User: The target is a MarR family winged helix-turn-helix transcriptional regulator from Rhodococcus.

Target sequence: MQLLDIHHRLGLEHRTLTRTIDSALRRHGLTHAKFEILDALVSATTAMAIVPLATKLQRHWTTTSSTVERLEAQGLVTRNKNPDNRRQSLVETTARGRAVYSAAQQSLLTLIESP

Starting nanobody, numbered sequentially: QVQLVESGGGLVQAGDSLRLSCAASGRTDNVILMGWFRQALGKEREFVAVIVVISGKPYYTDSVKGRFTISRDNAKNTVYLQMNSLKPEDTAVYYCARELELDDDDDDDGGLPVYWGQGTQVTVSS

Predicted structure:
């Protein structure tokens, strides 16, 4: 049955690619979770609250909040109270966070373009 | 084993220009970001500008956009900060910084390792 062999092969290729990406991100001080939050924030071009951000990433809001706290500790994002809803914090990238994201993104693109 | 030496600071009047230089010696193959931070008296050190090494793309804090330009000379392992239209609010000690790759064995709790220069004073009188 070739279908099981194909499925196994795709699984091996997926895990190899995942390790390569994670290694490149780690060299930039990022996990996959941190990178995807930075990517979402850069793409949005505006500050986002935690729940909309978590929804966009299809993750639980507690996981997203924890990752945002780690990004804030690295100086890559900021959290500020929403002036229109003080129960809500808005997240946005810092200029340094955009620089780190850009460096990581370019490194990943170089991996894809280099056979 | 990276040594960073800043130069070009001084006392100027509002509206003047200055050019800071940061020459580096030592290992350069693990640098992700090159740039400048500043610290005014009684305040925390703040980000000013960086160049992303792999792409050459610059990033600036909002208060200096349009007035400051960061550039580099790879042959001299030197980073420059051209500061135009200086304001008294720009008065600070300016620090050159290099942010480095995490090693496989490095602790990633605090983000990227940073090497700092000793700083150069910029004073802008009104």
């Amino acid at each position: 049955m070739q279908l099981l062999d194909i499925h196994h092969r795709l699984g091996l290729e997926h895990r190899t690619l995942t390790r390569t990406i994670d290694s490149a991100l780690r060299r930039h001080g990022l996990t996959h979770a941190k990178f995807e939050i930075l990517d979402a924030l850069v793409s949005a071009t505006t500050a986002m609250a935690i729940v909309p951000l978590a929804t966009k990433l299809q993750r639980h809001w507690t996981t997203t909040s924890s990752t945002v706290e780690r990004l804030e500790a690295q100086g890559l994002v900021t959290r500020n109270k929403n002036p229109d809803n003080r129960r809500q914090s808005l997240v946005e990238t810092t200029a340094r966070g955009r620089a780190v994201y850009s460096a990581a993104q370019q490194s990943l693109l170089t991996l894809i373009e280099s056979p | 084993q990276v040594q960073l030496v800043e130069s070009g600071g001084g006392l100027v009047q509002a509206g003047d220009s200055l050019r800071l230089s940061c020459a580096a010696s030592g290992r350069t193959d693990n640098v992700i970001l090159m740039g400048w931070f500043r610290q005014a008296l009684g305040k925390e050190r703040e980000f000013v500008a960086v160049i992303v090494v792999i792409s050459g793309k610059p990033y600036y804090t909002d208060s200096v956009k349009g007035r400051f330009t960061i550039s580099r000379d790879n042959a001299k392992n030197t980073v420059y900060l051209q500061m135009n239209s200086l304001k008294p609010e720009d008065t600070a000690v300016y620090y050159c910084a290099r942010e480095l790759e995490l090693d496989d064995d490095d602790d990633d709790d605090g983000g990227l390792p940073v090497y700092w220069g000793q700083g150069t004073q910029v004073t802008v009188s009104s």

Reply: All structures and binding outcomes here are predicted from modeled complexes, not measured.

User: How does the nanobody mutant I32Y+L102Y bind compared with the starting design?

Reply: It is predicted to bind far more weakly. Originally, I32 in CDR1 packs against target H28, while L102 in CDR3 rests on target R27 and shares a backbone hydrogen bond with it. The mutant has no reliable pose. Two bulky rings may crowd this patch, but neither can be blamed alone.

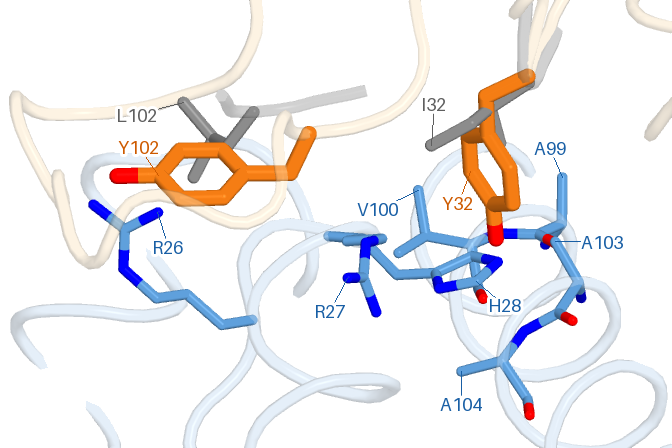
I32Y+L102Y overlaid on the earlier pose near target R26, R27 and H28, with old side chains gray, new ones orange and target residues blue. The close-ups each come from a single predicted structure, whose polar contacts are dashed; the text follows the consensus of the predictions, so the two can differ.

User: Does Y59I+D104G make a better or worse binder?

Reply: A much worse one, by prediction, with no dependable placement. Y59 in CDR2 normally lies against target R98, A99 and S102, hydrogen bonding to S102, while D104 only grazes target R26. Isoleucine may cover that helix poorly, or glycine may loosen CDR3.

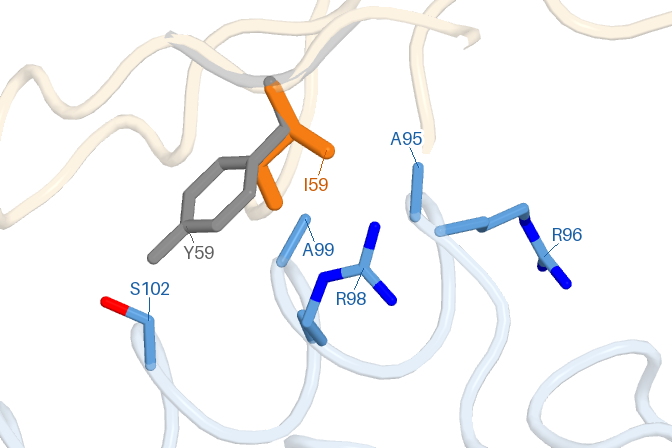
Y59I overlaid on the earlier pose beside target R98, A99 and S102.

User: True or false: L102Y+D106T weakens binding.

Reply: True, it is predicted to bind less well. Y102 keeps the backbone bond to target R27 and packs against R26, R27 and G29, so the ring can fit. However, the binder's hydrogen bonds to target R26 from positions 106 and 103 both disappear, which may explain the decline.

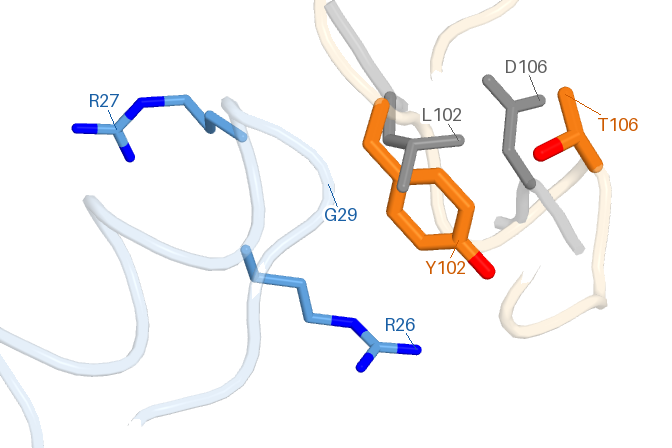
L102Y+D106T beside target R26, R27 and G29.

User: What is the expected outcome of V114T?

Reply: Binding is likely impaired. Neither side chain at this CDR3 position steadily touches the target, so contacts do not explain it.

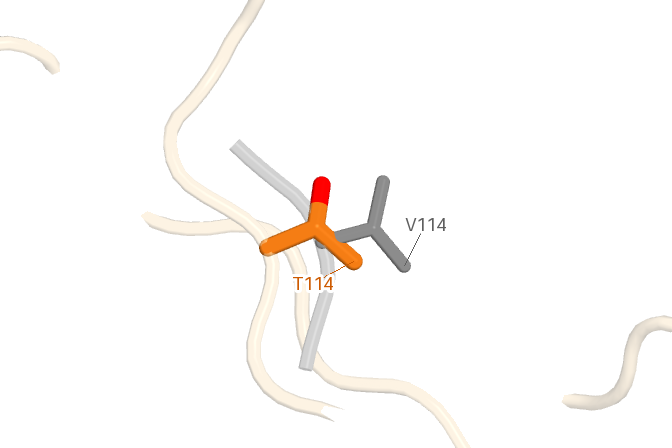
V114T, with no target residue close enough to draw.

User: How does V31T compare with the best design so far?

Reply: Predicted binding is about the same, so the starting design stays. This CDR1 position makes no lasting target contact either way. Binder K65 no longer sits near the like-charged target R98, without evident benefit.

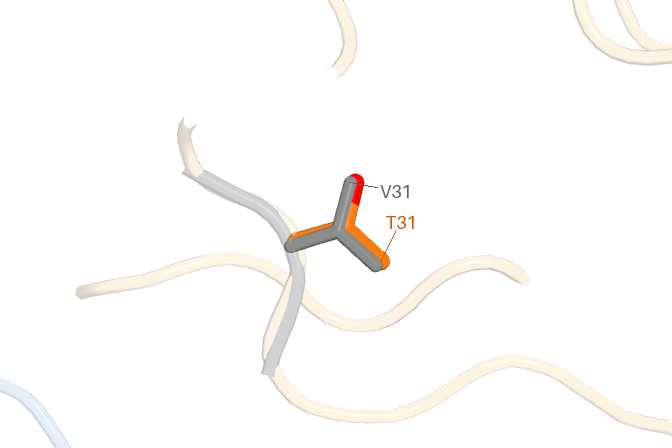
V31T, with no target residue nearby.

User: Is L100G better or worse?

Reply: Far worse in the prediction, with no reliable pose. L100 has no stable target contact, but it may support CDR3, which flexible glycine would do poorly.

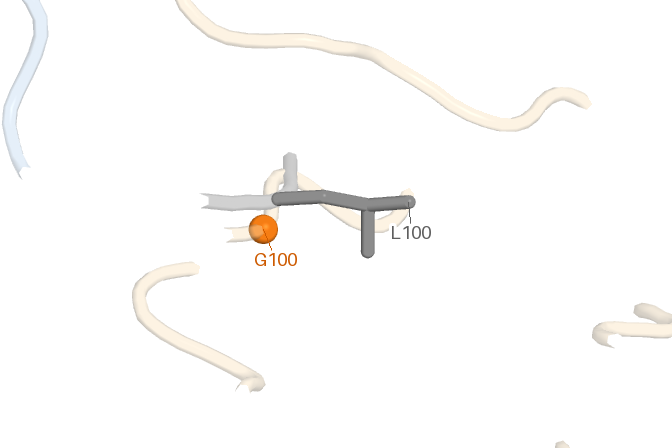
L100G, with no target residue in range.

User: True or false: I54V+G110K+P113K binds less well than the best design so far.

Reply: True, predicted binding falls sharply and the pose becomes uncertain. Only I54, in CDR2, has steady contacts beforehand, against target Q106 and S107. Valine shortens that reach and the lysines could reshape CDR3, but this mutant cannot separate those effects.

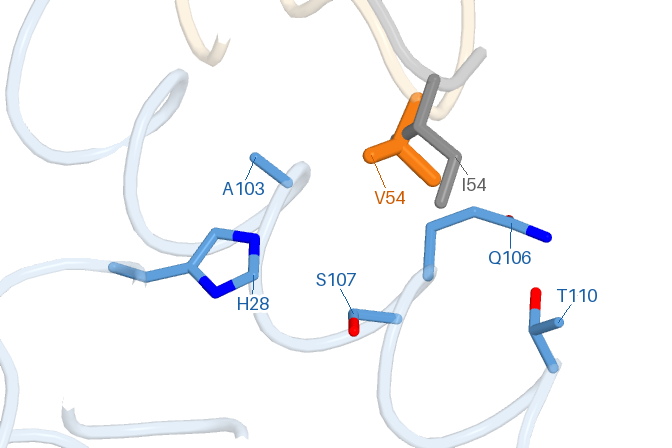
I54V overlaid on the earlier pose near target Q106 and S107.

User: What is expected of D29F+M34I+G110K?

Reply: Binding is likely improved, and this becomes the best design so far. None of these CDR1 and CDR3 positions holds a target contact before or after. Binder K65 loses its proximity to target R98, but that also happens with V31T, without a gain. An indirect effect on loop shape is possible, with no single edit to credit.

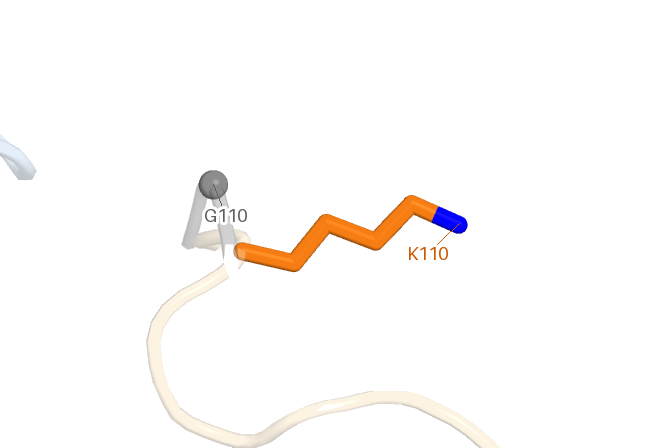
G110K, with no target residue close enough to show.

User: How does I32E+D109Q bind compared with that new best?

Reply: Far more weakly, by prediction, with no trustworthy pose. Before the edits, I32 packs against target H28, and D109 in CDR3 forms salt bridges with target K34 and R70. Glutamate puts charge into a packing contact and neutral glutamine cannot form salt bridges, so either could be costly.

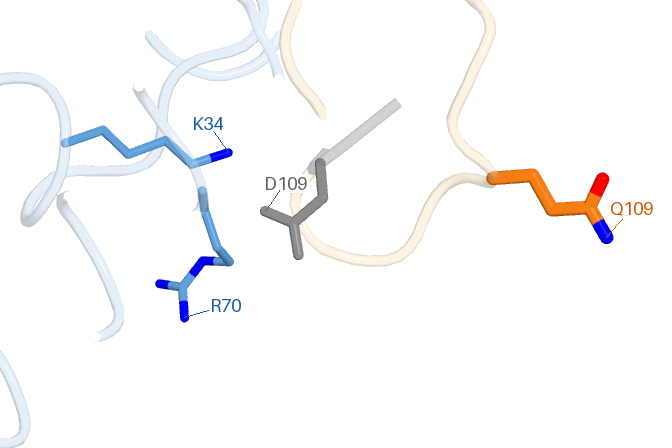
D109Q overlaid on the earlier pose beside target K34 and R70.

User: Does K110G+V114Q give a better or worse binder?

Reply: A much worse one is predicted, without a settled pose. Neither position has a steady target contact to lose. The starting design docks with G110, and V114T is unfavorable alone, which hints that position 114 dislikes polar side chains, though undoing G110K may also matter.

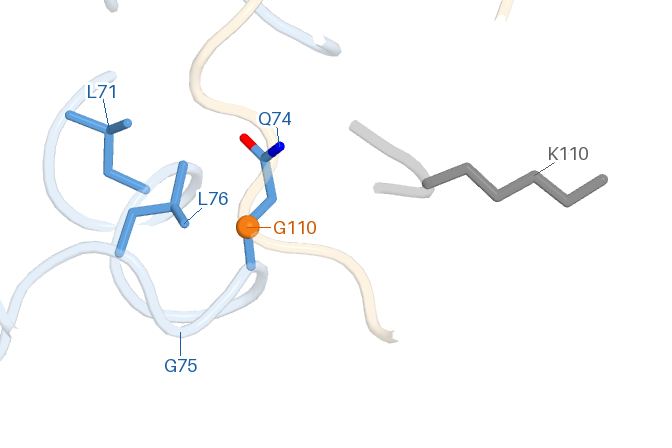
K110G overlaid on the earlier pose near target L71, Q74, G75 and L76.

User: True or false: D108V weakens binding.

Reply: False, it is predicted to bind better and is carried forward. D108 in CDR3 makes a hydrogen bond involving the backbone with target K34. V108 instead packs against the target loop of G29, L30 and T31. A compact nonpolar side chain seems to suit that loop, since burying it costs less than stripping water from aspartate.

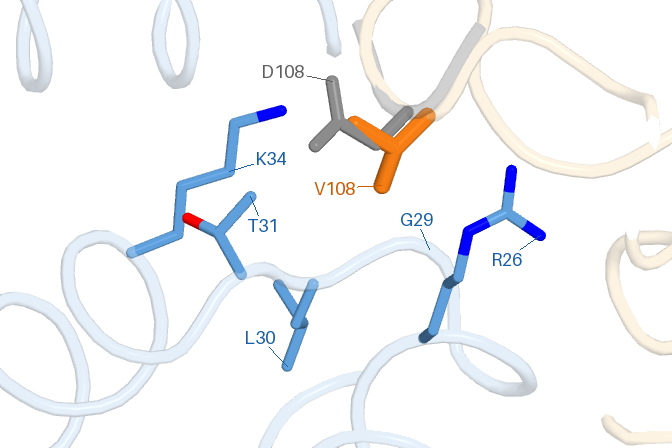
D108V beside target G29, L30, T31 and K34.

User: What is the expected result of I54V+L100G+V114T?

Reply: Binding is likely impaired severely, and no reliable pose emerges. Only I54 has a steady contact to lose, with target Q106. Yet L100G and V114T are each unfavorable alone, so I54V need not be responsible.

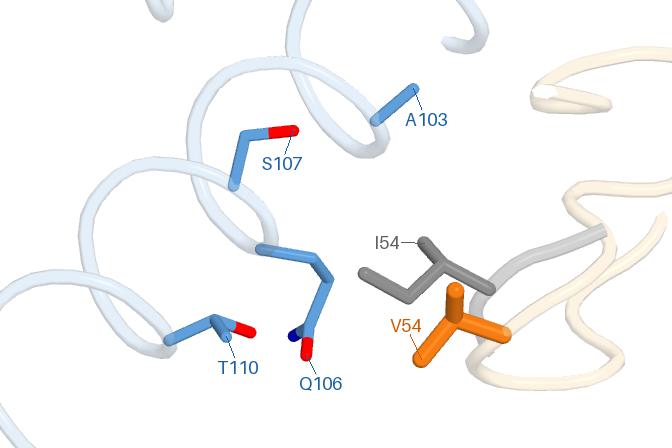
I54V near target A103, Q106, S107 and T110.

User: How does L100G+V114T compare with the best design so far?

Reply: It is predicted to bind far more weakly, again without a clear pose. These two edits suffice even with I54 intact. Neither original residue steadily contacts the target, so lost support for CDR3 is a plausible cause.

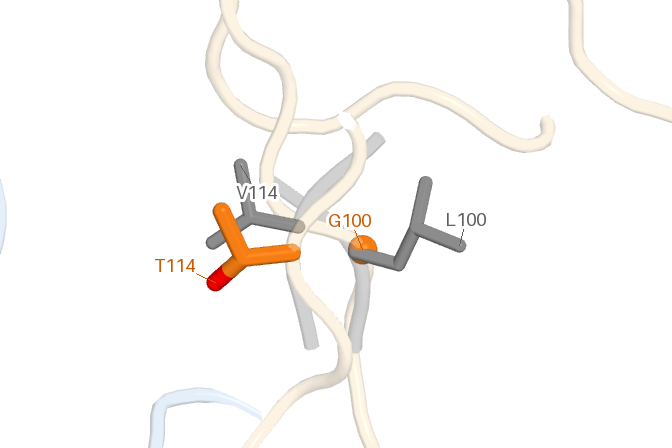
L100G+V114T overlaid on the earlier pose, with no target residue nearby.

User: Is V31T better or worse on the current design?

Reply: Neither; predicted binding stays comparable, and the edit is not kept. Position 31 still makes no steady target contact and appears to tolerate either of these similarly shaped side chains.

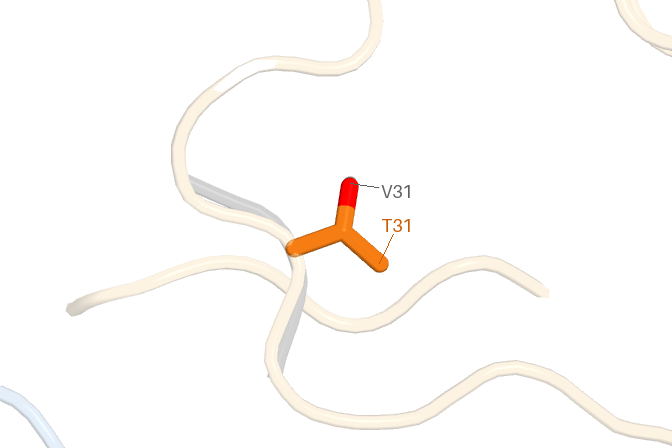
V31T, with no target residue within drawing range.

User: True or false: P113K binds less well than the best design so far.

Reply: True, the predicted loss is large and the pose is unresolved. P113 has no stable target contact, but proline restricts the backbone and may hold CDR3 so that neighboring L112 meets target H28. This edit could also account for the result of I54V+G110K+P113K.

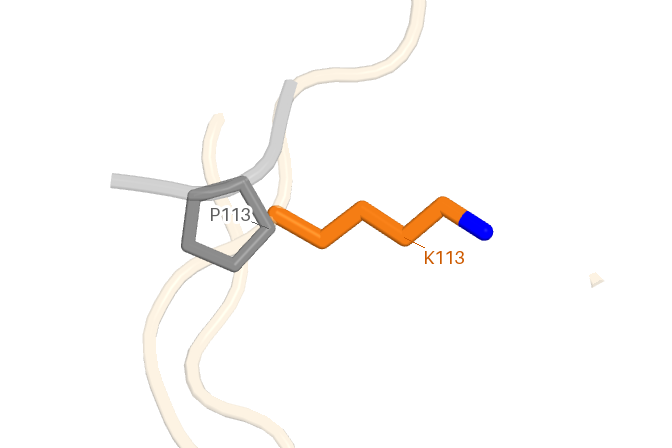
P113K overlaid on the earlier pose, with no target residue nearby.

User: What is expected of Y59F+D105N?

Reply: Binding is likely improved, and both edits are kept. F59 retains the packing against target R98, A99 and S102 while giving up the hydrogen bond to S102. N105, in CDR3, only brushes target R26, as D105 does. The hydroxyl at position 59 looks dispensable, though the gain cannot be assigned to either edit.

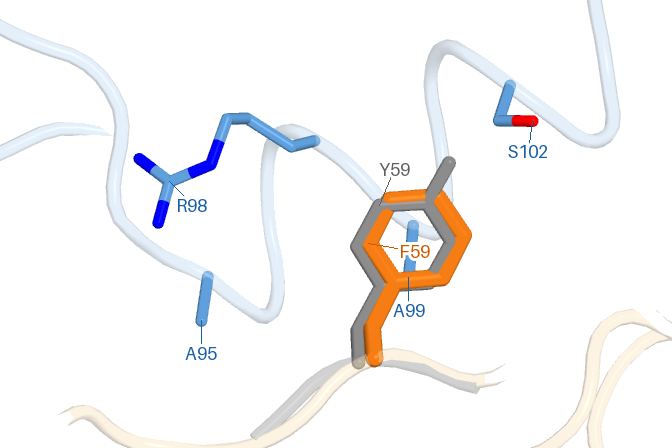
Y59F beside target A95, R98, A99 and S102.

User: Which design is best overall, and what does this target want?

Reply: The best carries D29F+M34I+Y59F+D105N+D108V+G110K. It has a confidently modeled interface and is predicted to bind far better than the start.

Final sequence: QVQLVESGGGLVQAGDSLRLSCAASGRTFNVILIGWFRQALGKEREFVAVIVVISGKPFYTDSVKGRFTISRDNAKNTVYLQMNSLKPEDTAVYYCARELELDDNDDVDKGLPVYWGQGTQVTVSS

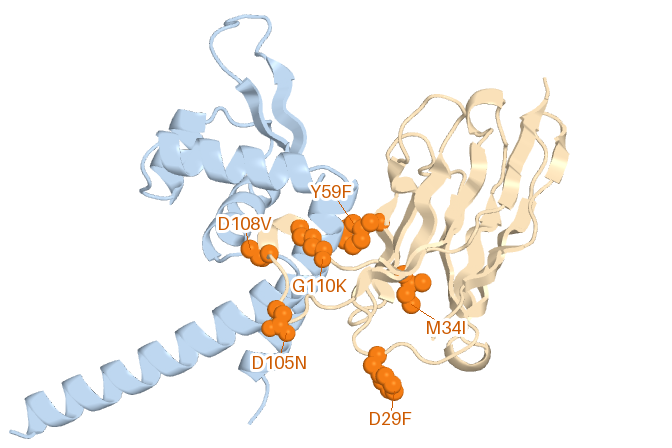
The whole final complex, with the target pale blue, the binder pale orange and side chains that differ from the start as orange spheres.

The predictions favor nonpolar packing along the target helix from A95 to Q106: binder F47 on A95 and R96, V52 on A99 and A103, I54 on Q106, and an aromatic ring at position 59 on R98, A99 and S102. Binder I32 and L112 cover target H28, L102 lies against R26 and R27, and a small hydrophobic residue at 108 suits the G29 to T31 loop.

They also favor acidic residues facing the target's basic ones. Binder E99 pairs with R96, E101 with R27, and D109 with K34 and R70, while D103, D104 and D106 make hydrogen bonds involving backbone atoms with R26. Several of these roles rest on modeled contacts alone, and the acids at 105 and 108 can be replaced.

The predictions disfavor glycine at 100, lysine at 113 and polar residues at 114, although none of these positions steadily touches the target. Bulk or charge at 32, isoleucine at 59 and losing the acid at 106 or 109 also look risky, but that evidence comes only from combined edits.